# Designing a minibinder for a Hyphomicrobiales toxin

The site on this Hyphomicrobiales toxin is a largely helical surface where nonpolar side chains lie among charges of both signs. A binder has to cover the greasy parts without stranding the charged ones away from water. All structures and binding effects here are computed, not measured.

Target sequence: MSRFTVSPAARSDLRDIWVYSAETWSTDQADRYVTMIEDCFGRLASRDVSGRSASQYRHGYMRLAIGSHFIFYKSAADGTIEVMRVLHQRMNHSSHLKD

Starting binder, 79 residues: SNEEALEIAWDVLFEFRFPGKPRGVYRIYFELRRELEGAGEEEVLAIVRRRLAANVDDPETAREIFEEVAERIRRRRRQ

Computed backbone of the complex, before any changes:
Amino acid sequence: MSRFTVSPAARSDLRDIWVYSAETWSTDQADRYVTMIEDCFGRLASRDVSGRSASQYRHGYMRLAIGSHFIFYKSAADGTIEVMRVLHQRMNHSSHLKD
Amino acid sequence: SNEEALEIAWDVLFEFRFPGKPRGVYRIYFELRRELEGAGEEEVLAIVRRRLAANVDDPETAREIFEEVAERIRRRRRQ
């Protein structure tokens, strides 16, 4: 079965996105937006979608645009998709992708 | 600290995804953050327990999450 993991940093990114969205719009809209992002983790794991190389920021990384964010991820040796960060498209990604 | 306890609760909530409410962890976090602000350290576990009981449909799952949160908080305080 296709699998993914979510790094501790990405968990915090999702939490912050949810809180920002809830405070700016509504808890219902925050749920919908974060659900849209999380559904992409499964689609990446099943290979229904693929991102583009993000190696210019960090070797071995890929990114997929979704909403106002990029999902940054890589593949483990066993083929598991590792979601590493979820960063706003206008952020300085090089500084946020360290380790 | 209450901020450290909140981070522990978030980690456990994310690790314990619940059947039927996989997105509820964000709302529980959001409510905990508000309720723990200004709370005394001795109130923290009671607040966590109540919020889990209110938002996790299965009482056994709520208890399991609470016990893991409480254990991690105790472990941190022994350091």

At the start, the binder's first helix sets Glu7, Trp10 and Phe14 against the target around Arg11 and Arg15. Its second helix lays Tyr26, Arg27, Tyr29, Phe30 and Arg33 across the region around target Trp18 and Val19. Each candidate is built from, and compared with, the baseline: the best design so far.

## 1. F30W

The predicted effect of F30W is neutral. Binder Phe30, in the second helix, rests on target Trp18, Val19 and Glu23. Tryptophan keeps these contacts, reaches Thr27 and hydrogen-bonds to Glu23. The larger ring fits without a clear benefit, so the baseline stays.

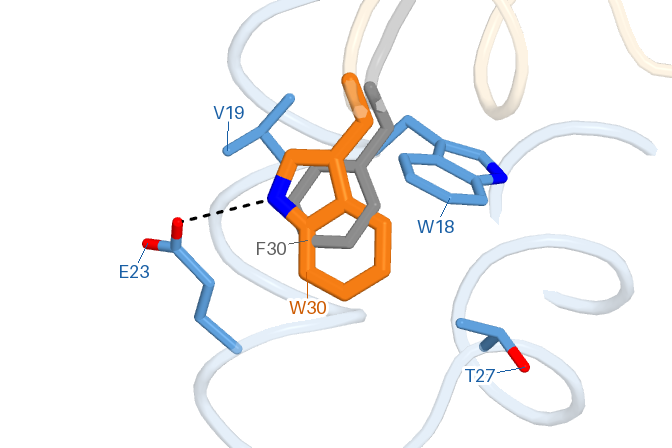
F30W beside target Trp18, Val19, Glu23 and Thr27, with the old side chain gray, the new one orange and target residues blue. Here and below, any dashes link polar atoms that lie close in one sampled model; a bond that most other predictions lack is treated as absent in the text.

## 2. E7M, R17Q, F30R

Together, E7M, R17Q and F30R probably impair binding. Binder Met7 cannot keep glutamate's salt bridge to target Arg15, and binder Arg30 holds only Trp18 of the ring's three partners. The binder's Arg33 also loses target Glu23. New links from binder Gln17 to target Glu38 and binder Asp11 to target Arg11 apparently fall short of compensating. The set is dropped.

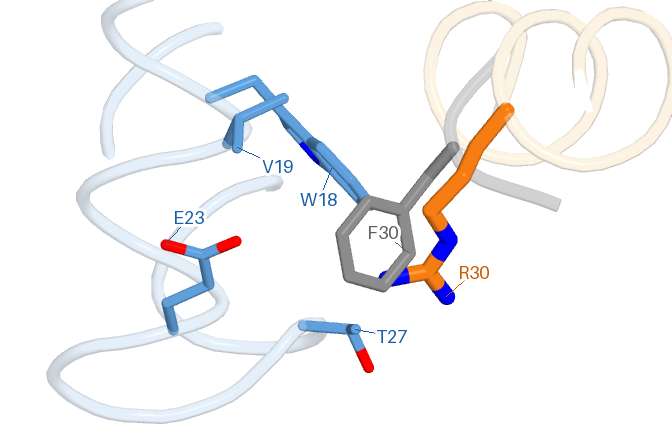
F30R with target Trp18, Val19, Glu23 and Thr27.

## 3. F18Q

In the F18Q variant, predicted recognition of the target is better. Neither side chain at this binder loop position touches the target steadily, and binder Phe14 loses its contact with target Leu14, so the contacts do not explain the gain. F18Q enters the baseline, in which the neighboring binder Arg17 forms a salt bridge with target Glu38.

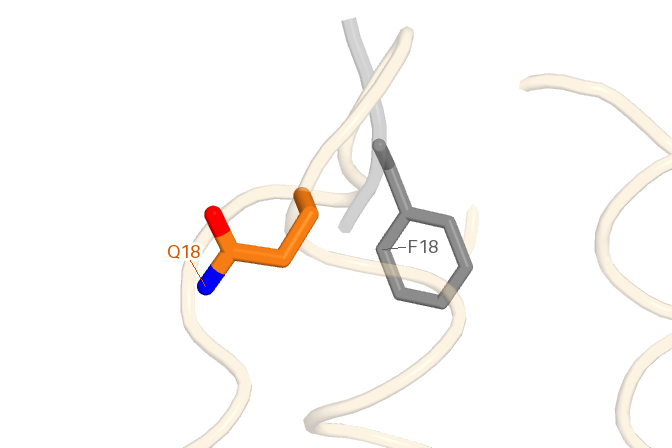
F18Q, with the old binder laid onto the new pose and no target residue near enough to draw.

## 4. F14I

Carrying F14I, the modelled complex appears less stable than the baseline. Binder Phe14, in the first helix, spans target Arg11 and the strand residue Val6, whereas isoleucine touches only Arg11. The shorter, branched side chain probably lacks the reach. Despite some new contacts along the binder's second helix, Phe14 is retained.

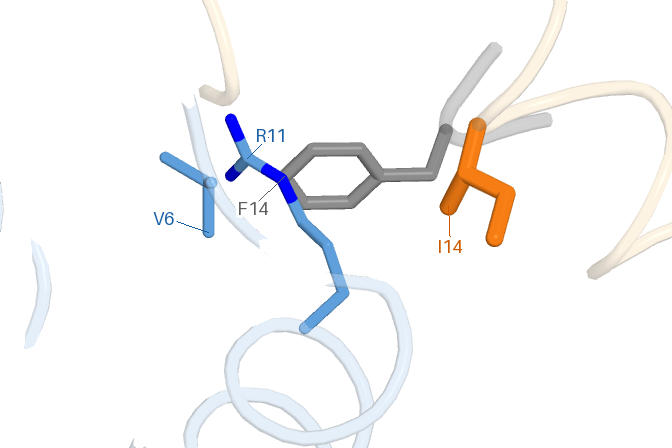
F14I next to target Val6 and Arg11.

## 5. F30Y

F30Y comes out as a neutral change in the predictions. Tyrosine preserves the packing on target Trp18, Val19 and Glu23, and its hydroxyl adds a hydrogen bond to Glu23. As with tryptophan, that bond brings no clear gain, perhaps because water already serves the glutamate well. The baseline is unchanged.

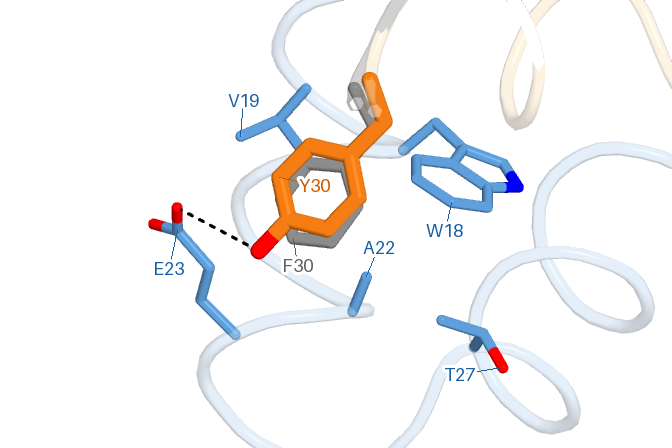
F30Y among target Trp18, Val19, Ala22, Glu23 and Thr27.

## 6. E7Q

For predicted binding, E7Q is probably a wash. The salt bridge from the binder's first helix to target Arg15 becomes a hydrogen bond, suggesting that a negative charge is dispensable here. Glu7 stays.

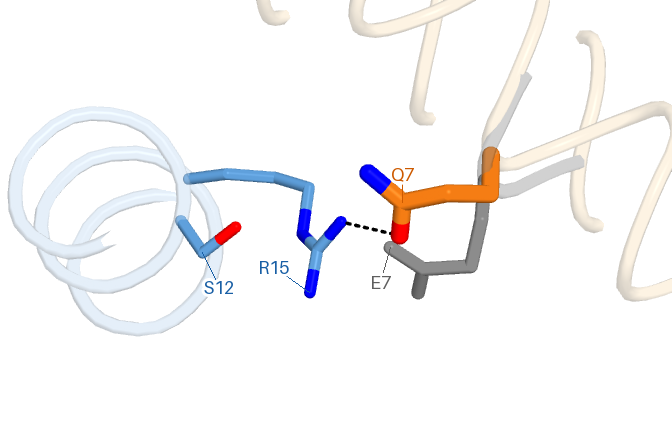
E7Q near target Ser12 and Arg15.

## 7. F14L, Y26E, R27D

With F14L, Y26E and R27D, predicted recognition is far poorer. No reliable pose emerges, so only the old contacts can be read. Binder Tyr26 lies against target Leu14, Arg15, Trp18 and Val34 and hydrogen-bonds to Glu38. Binder Arg27 contacts target Trp18 and Thr27 and pairs with Asp28 and Asp31.

The mutations remove two rings and put acids where the target is already acidic. Lost packing and repulsion are plausible causes, though no single mutation can be blamed. All three are discarded.

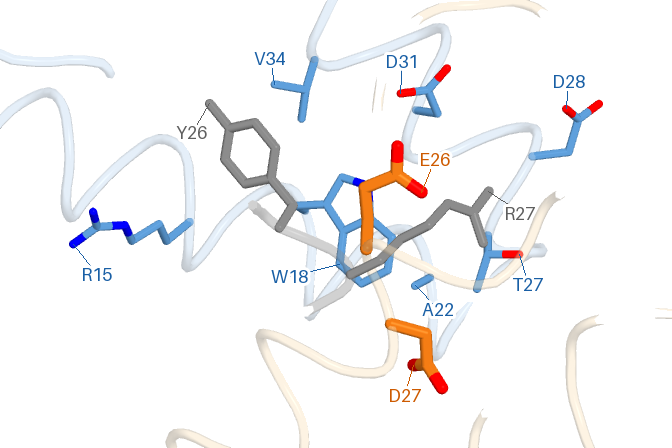
Y26E and R27D with target Arg15, Trp18, Ala22, Thr27, Asp28, Asp31 and Val34.

## 8. F30L

The F30L complex is predicted to be less stable than the baseline. Leucine keeps target Trp18 but lets go of Val19 and Glu23. Hydrophobicity alone seems insufficient without a ring's breadth, even though binder Glu15 gains a salt bridge to target Arg11. Phe30 stays.

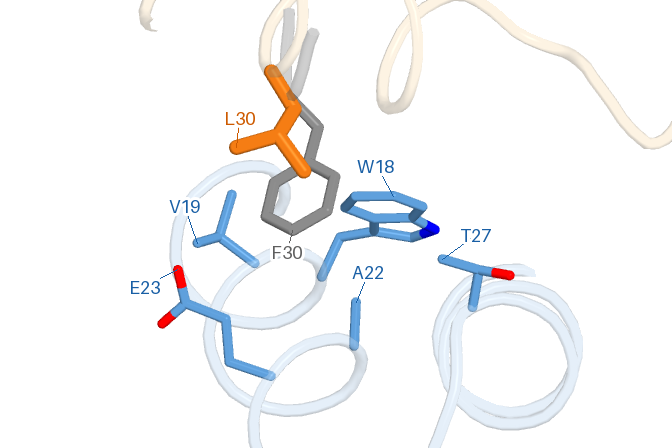
F30L facing target Trp18, Val19, Ala22, Glu23 and Thr27.

## 9. F14D

F14D is a predicted setback. Aspartate forms a salt bridge with target Arg11 but, like isoleucine, misses Val6. The binder also loses the bridges from its Arg17 to target Glu38 and from its Arg27 to target Asp28. One new ion pair seems a poor trade for the ring, and the mutation is dropped.

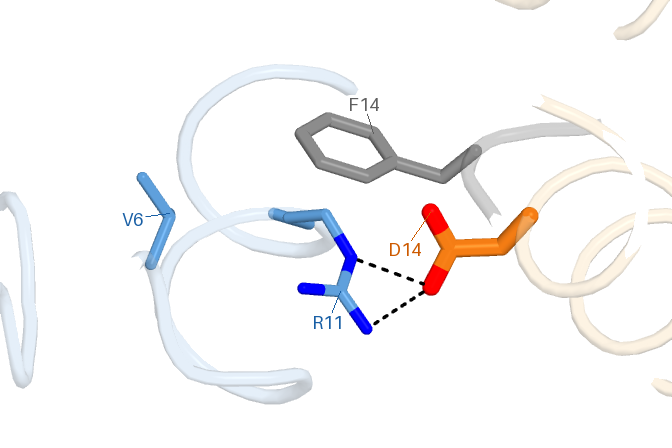
F14D beside target Val6 and Arg11.

## 10. R17A, R33L, V48I

The combination R17A, R33L and V48I probably weakens binding. Two salt bridges disappear: binder Arg17 to target Glu38, and binder Arg33 to target Glu23. The new Leu33 only grazes target Val19, while binder position 48, in the third helix, makes no steady contact either way. The lost charge pairs are the likely cost, and the baseline holds.

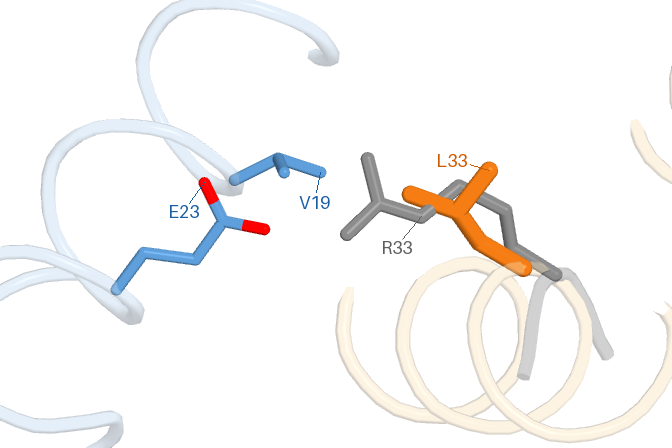
R33L near target Val19 and Glu23.

## 11. E7K, R27F, F30L

In the variant with E7K, R27F and F30L, modelled recognition is much poorer. Binder Lys7 loses target Arg15, which now carries the same charge. Binder Phe27 still touches target Trp18 but gives up arginine's polar bonds to Thr27, Asp28 and Asp31. These losses probably add to the cost of F30L, already unfavorable alone. None is kept.

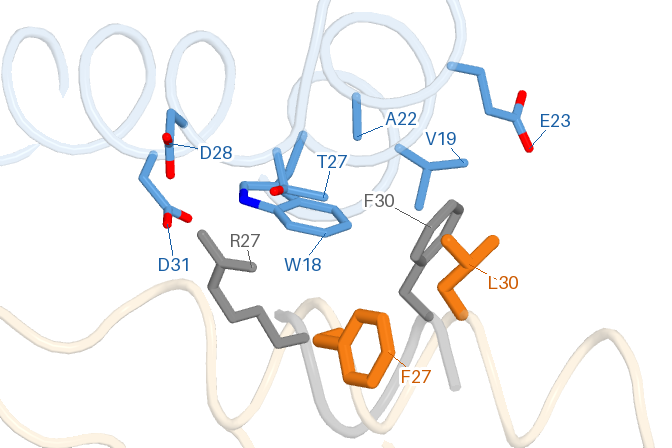
F30L and R27F with target Trp18, Val19, Ala22, Glu23, Thr27, Asp28 and Asp31.

## 12. F30M

With F30M, the computed complex looks less stable than the baseline. Flexible methionine reaches target Trp18 and Ala22 but leaves Val19 and Glu23. This echoes leucine and supports a preference for an aromatic ring, so Phe30 remains.

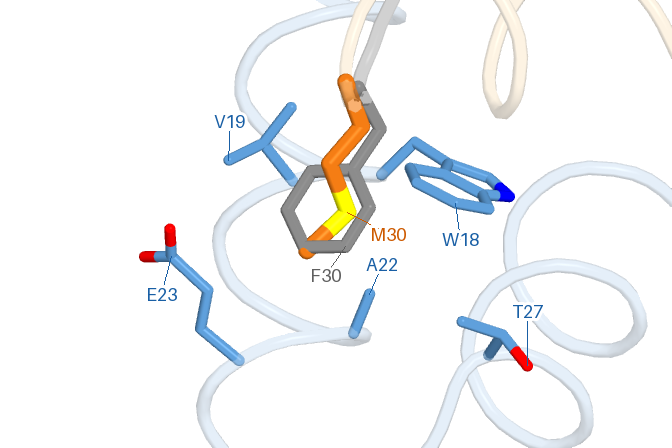
F30M among target Trp18, Val19, Ala22, Glu23 and Thr27.

## 13. E7Q, R27Q, Y29A

E7Q, R27Q and Y29A add up to a predicted setback. Binder Gln7 now hydrogen-bonds to target Ser12. Binder Gln27 retains only target Trp18, and binder Ala29 gives up most of tyrosine's packing on target Arg15 and Val19. The bridge from binder Arg33 to target Glu23 also goes. Since E7Q alone is neutral, the other two mutations are the likelier causes. The set is dropped.

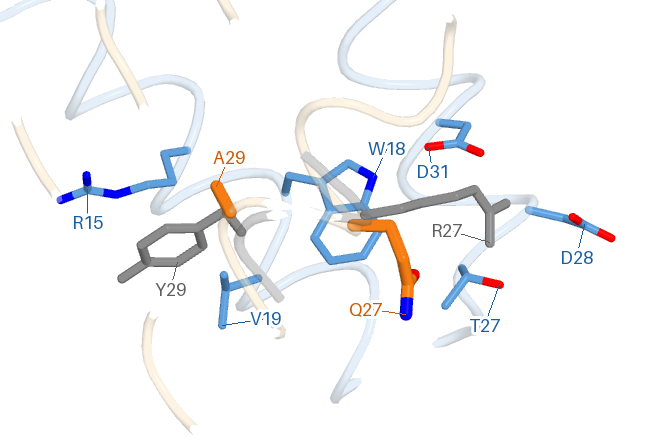
R27Q and Y29A with target Arg15, Trp18, Val19, Thr27, Asp28 and Asp31.

## 14. R33N

R33N probably impairs binding to the target. Short, uncharged asparagine in the binder's second helix makes no steady contact, and the salt bridge to target Glu23 is gone. That glutamate appears to benefit from a positive partner, and Arg33 stays.

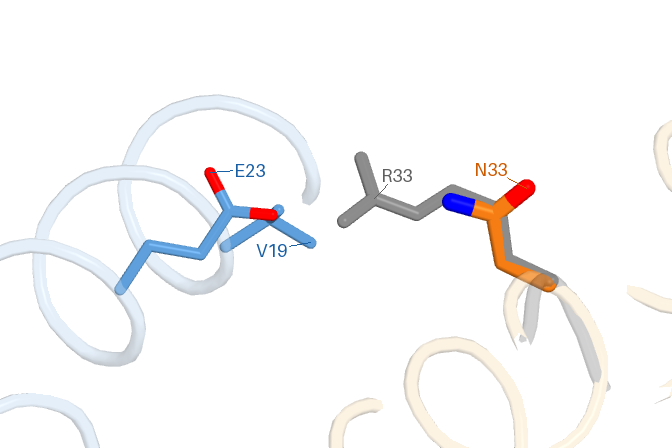
R33N beside target Val19 and Glu23.

## 15. F30Y, R33L, E37R

With F30Y, R33L and E37R, predicted recognition is better. Binder position 37 previously makes no steady contact; as arginine, it takes over the salt bridge to target Glu23 from one helical turn away. Binder Leu33 settles on target Val19, and binder Tyr30 spreads across target Trp18, Val19, Ala22, Glu23 and Thr27.

F30Y alone is neutral, and R33L also appears in candidate 10, where nothing replaces the bridge. The gain may therefore come from adding packing while keeping Glu23 paired, though the individual shares are unresolved. All three join the baseline.

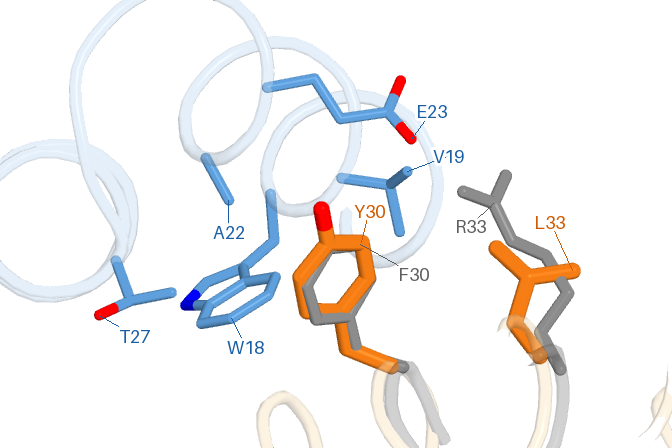
F30Y and R33L against target Trp18, Val19, Ala22, Glu23 and Thr27.

## 16. R17G

Carrying R17G, the complex is predicted to be less stable than the baseline. The binder loop loses its salt bridge to target Glu38, and glycine may also loosen the backbone. Arg17 is retained.

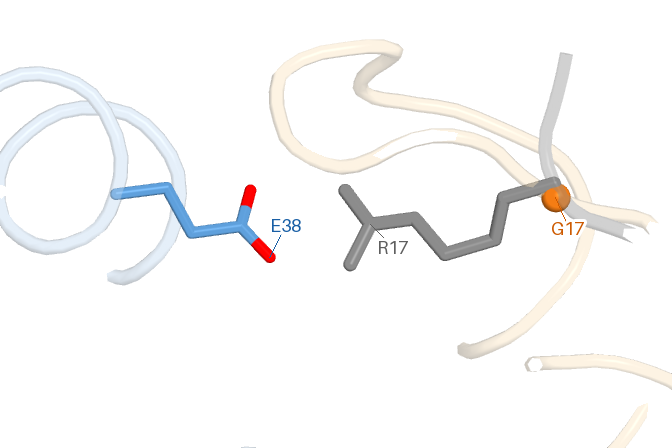
R17G near target Glu38.

## What the predictions favor

The best design overall is candidate 15, which carries F18Q, F30Y, R33L and E37R. It has a confidently modelled interface and is predicted to bind better than the start.

Final binder: SNEEALEIAWDVLFEFRQPGKPRGVYRIYYELLRELRGAGEEEVLAIVRRRLAANVDDPETAREIFEEVAERIRRRRRQ

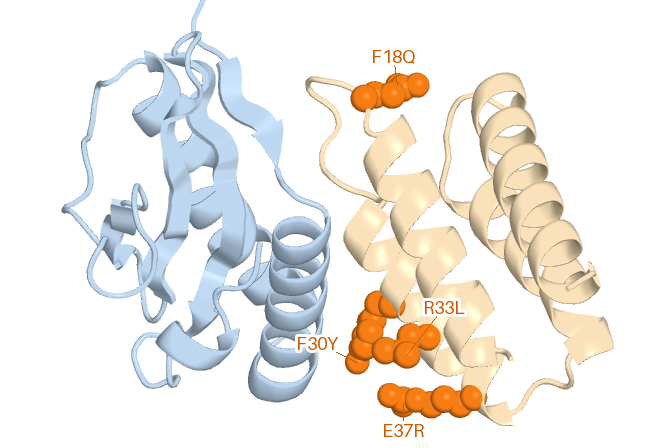
The final complex, with the target pale blue, the binder pale orange and side chains that differ from the start as orange spheres.

The predictions favor aromatic rings over the target's nonpolar patches. Binder position 14 does best with phenylalanine, reaching target Val6 and Arg11. Binder position 30 accepts phenylalanine, tyrosine or tryptophan over target Trp18 and Val19. The binder's Trp10, Tyr26 and Tyr29 extend this cover, although none is tested alone.

Around the rings, the models favor arginines facing the target's acids: binder Arg17 for Glu38, binder Arg27 for Asp28 and Asp31 (tested only in combinations), and binder Arg33 or Arg37 for Glu23. With Arg37 in place, binder position 33 can be a leucine on target Val19. Binder position 7 tolerates glutamate or glutamine, and glutamine is preferred to phenylalanine at binder position 18 for reasons that remain unclear.

The changes to avoid, by these predictions, are replacing the rings at binder positions 14 and 30 with nonaromatic side chains, leaving a target acid without its arginine partner and, more tentatively, setting like charges face to face.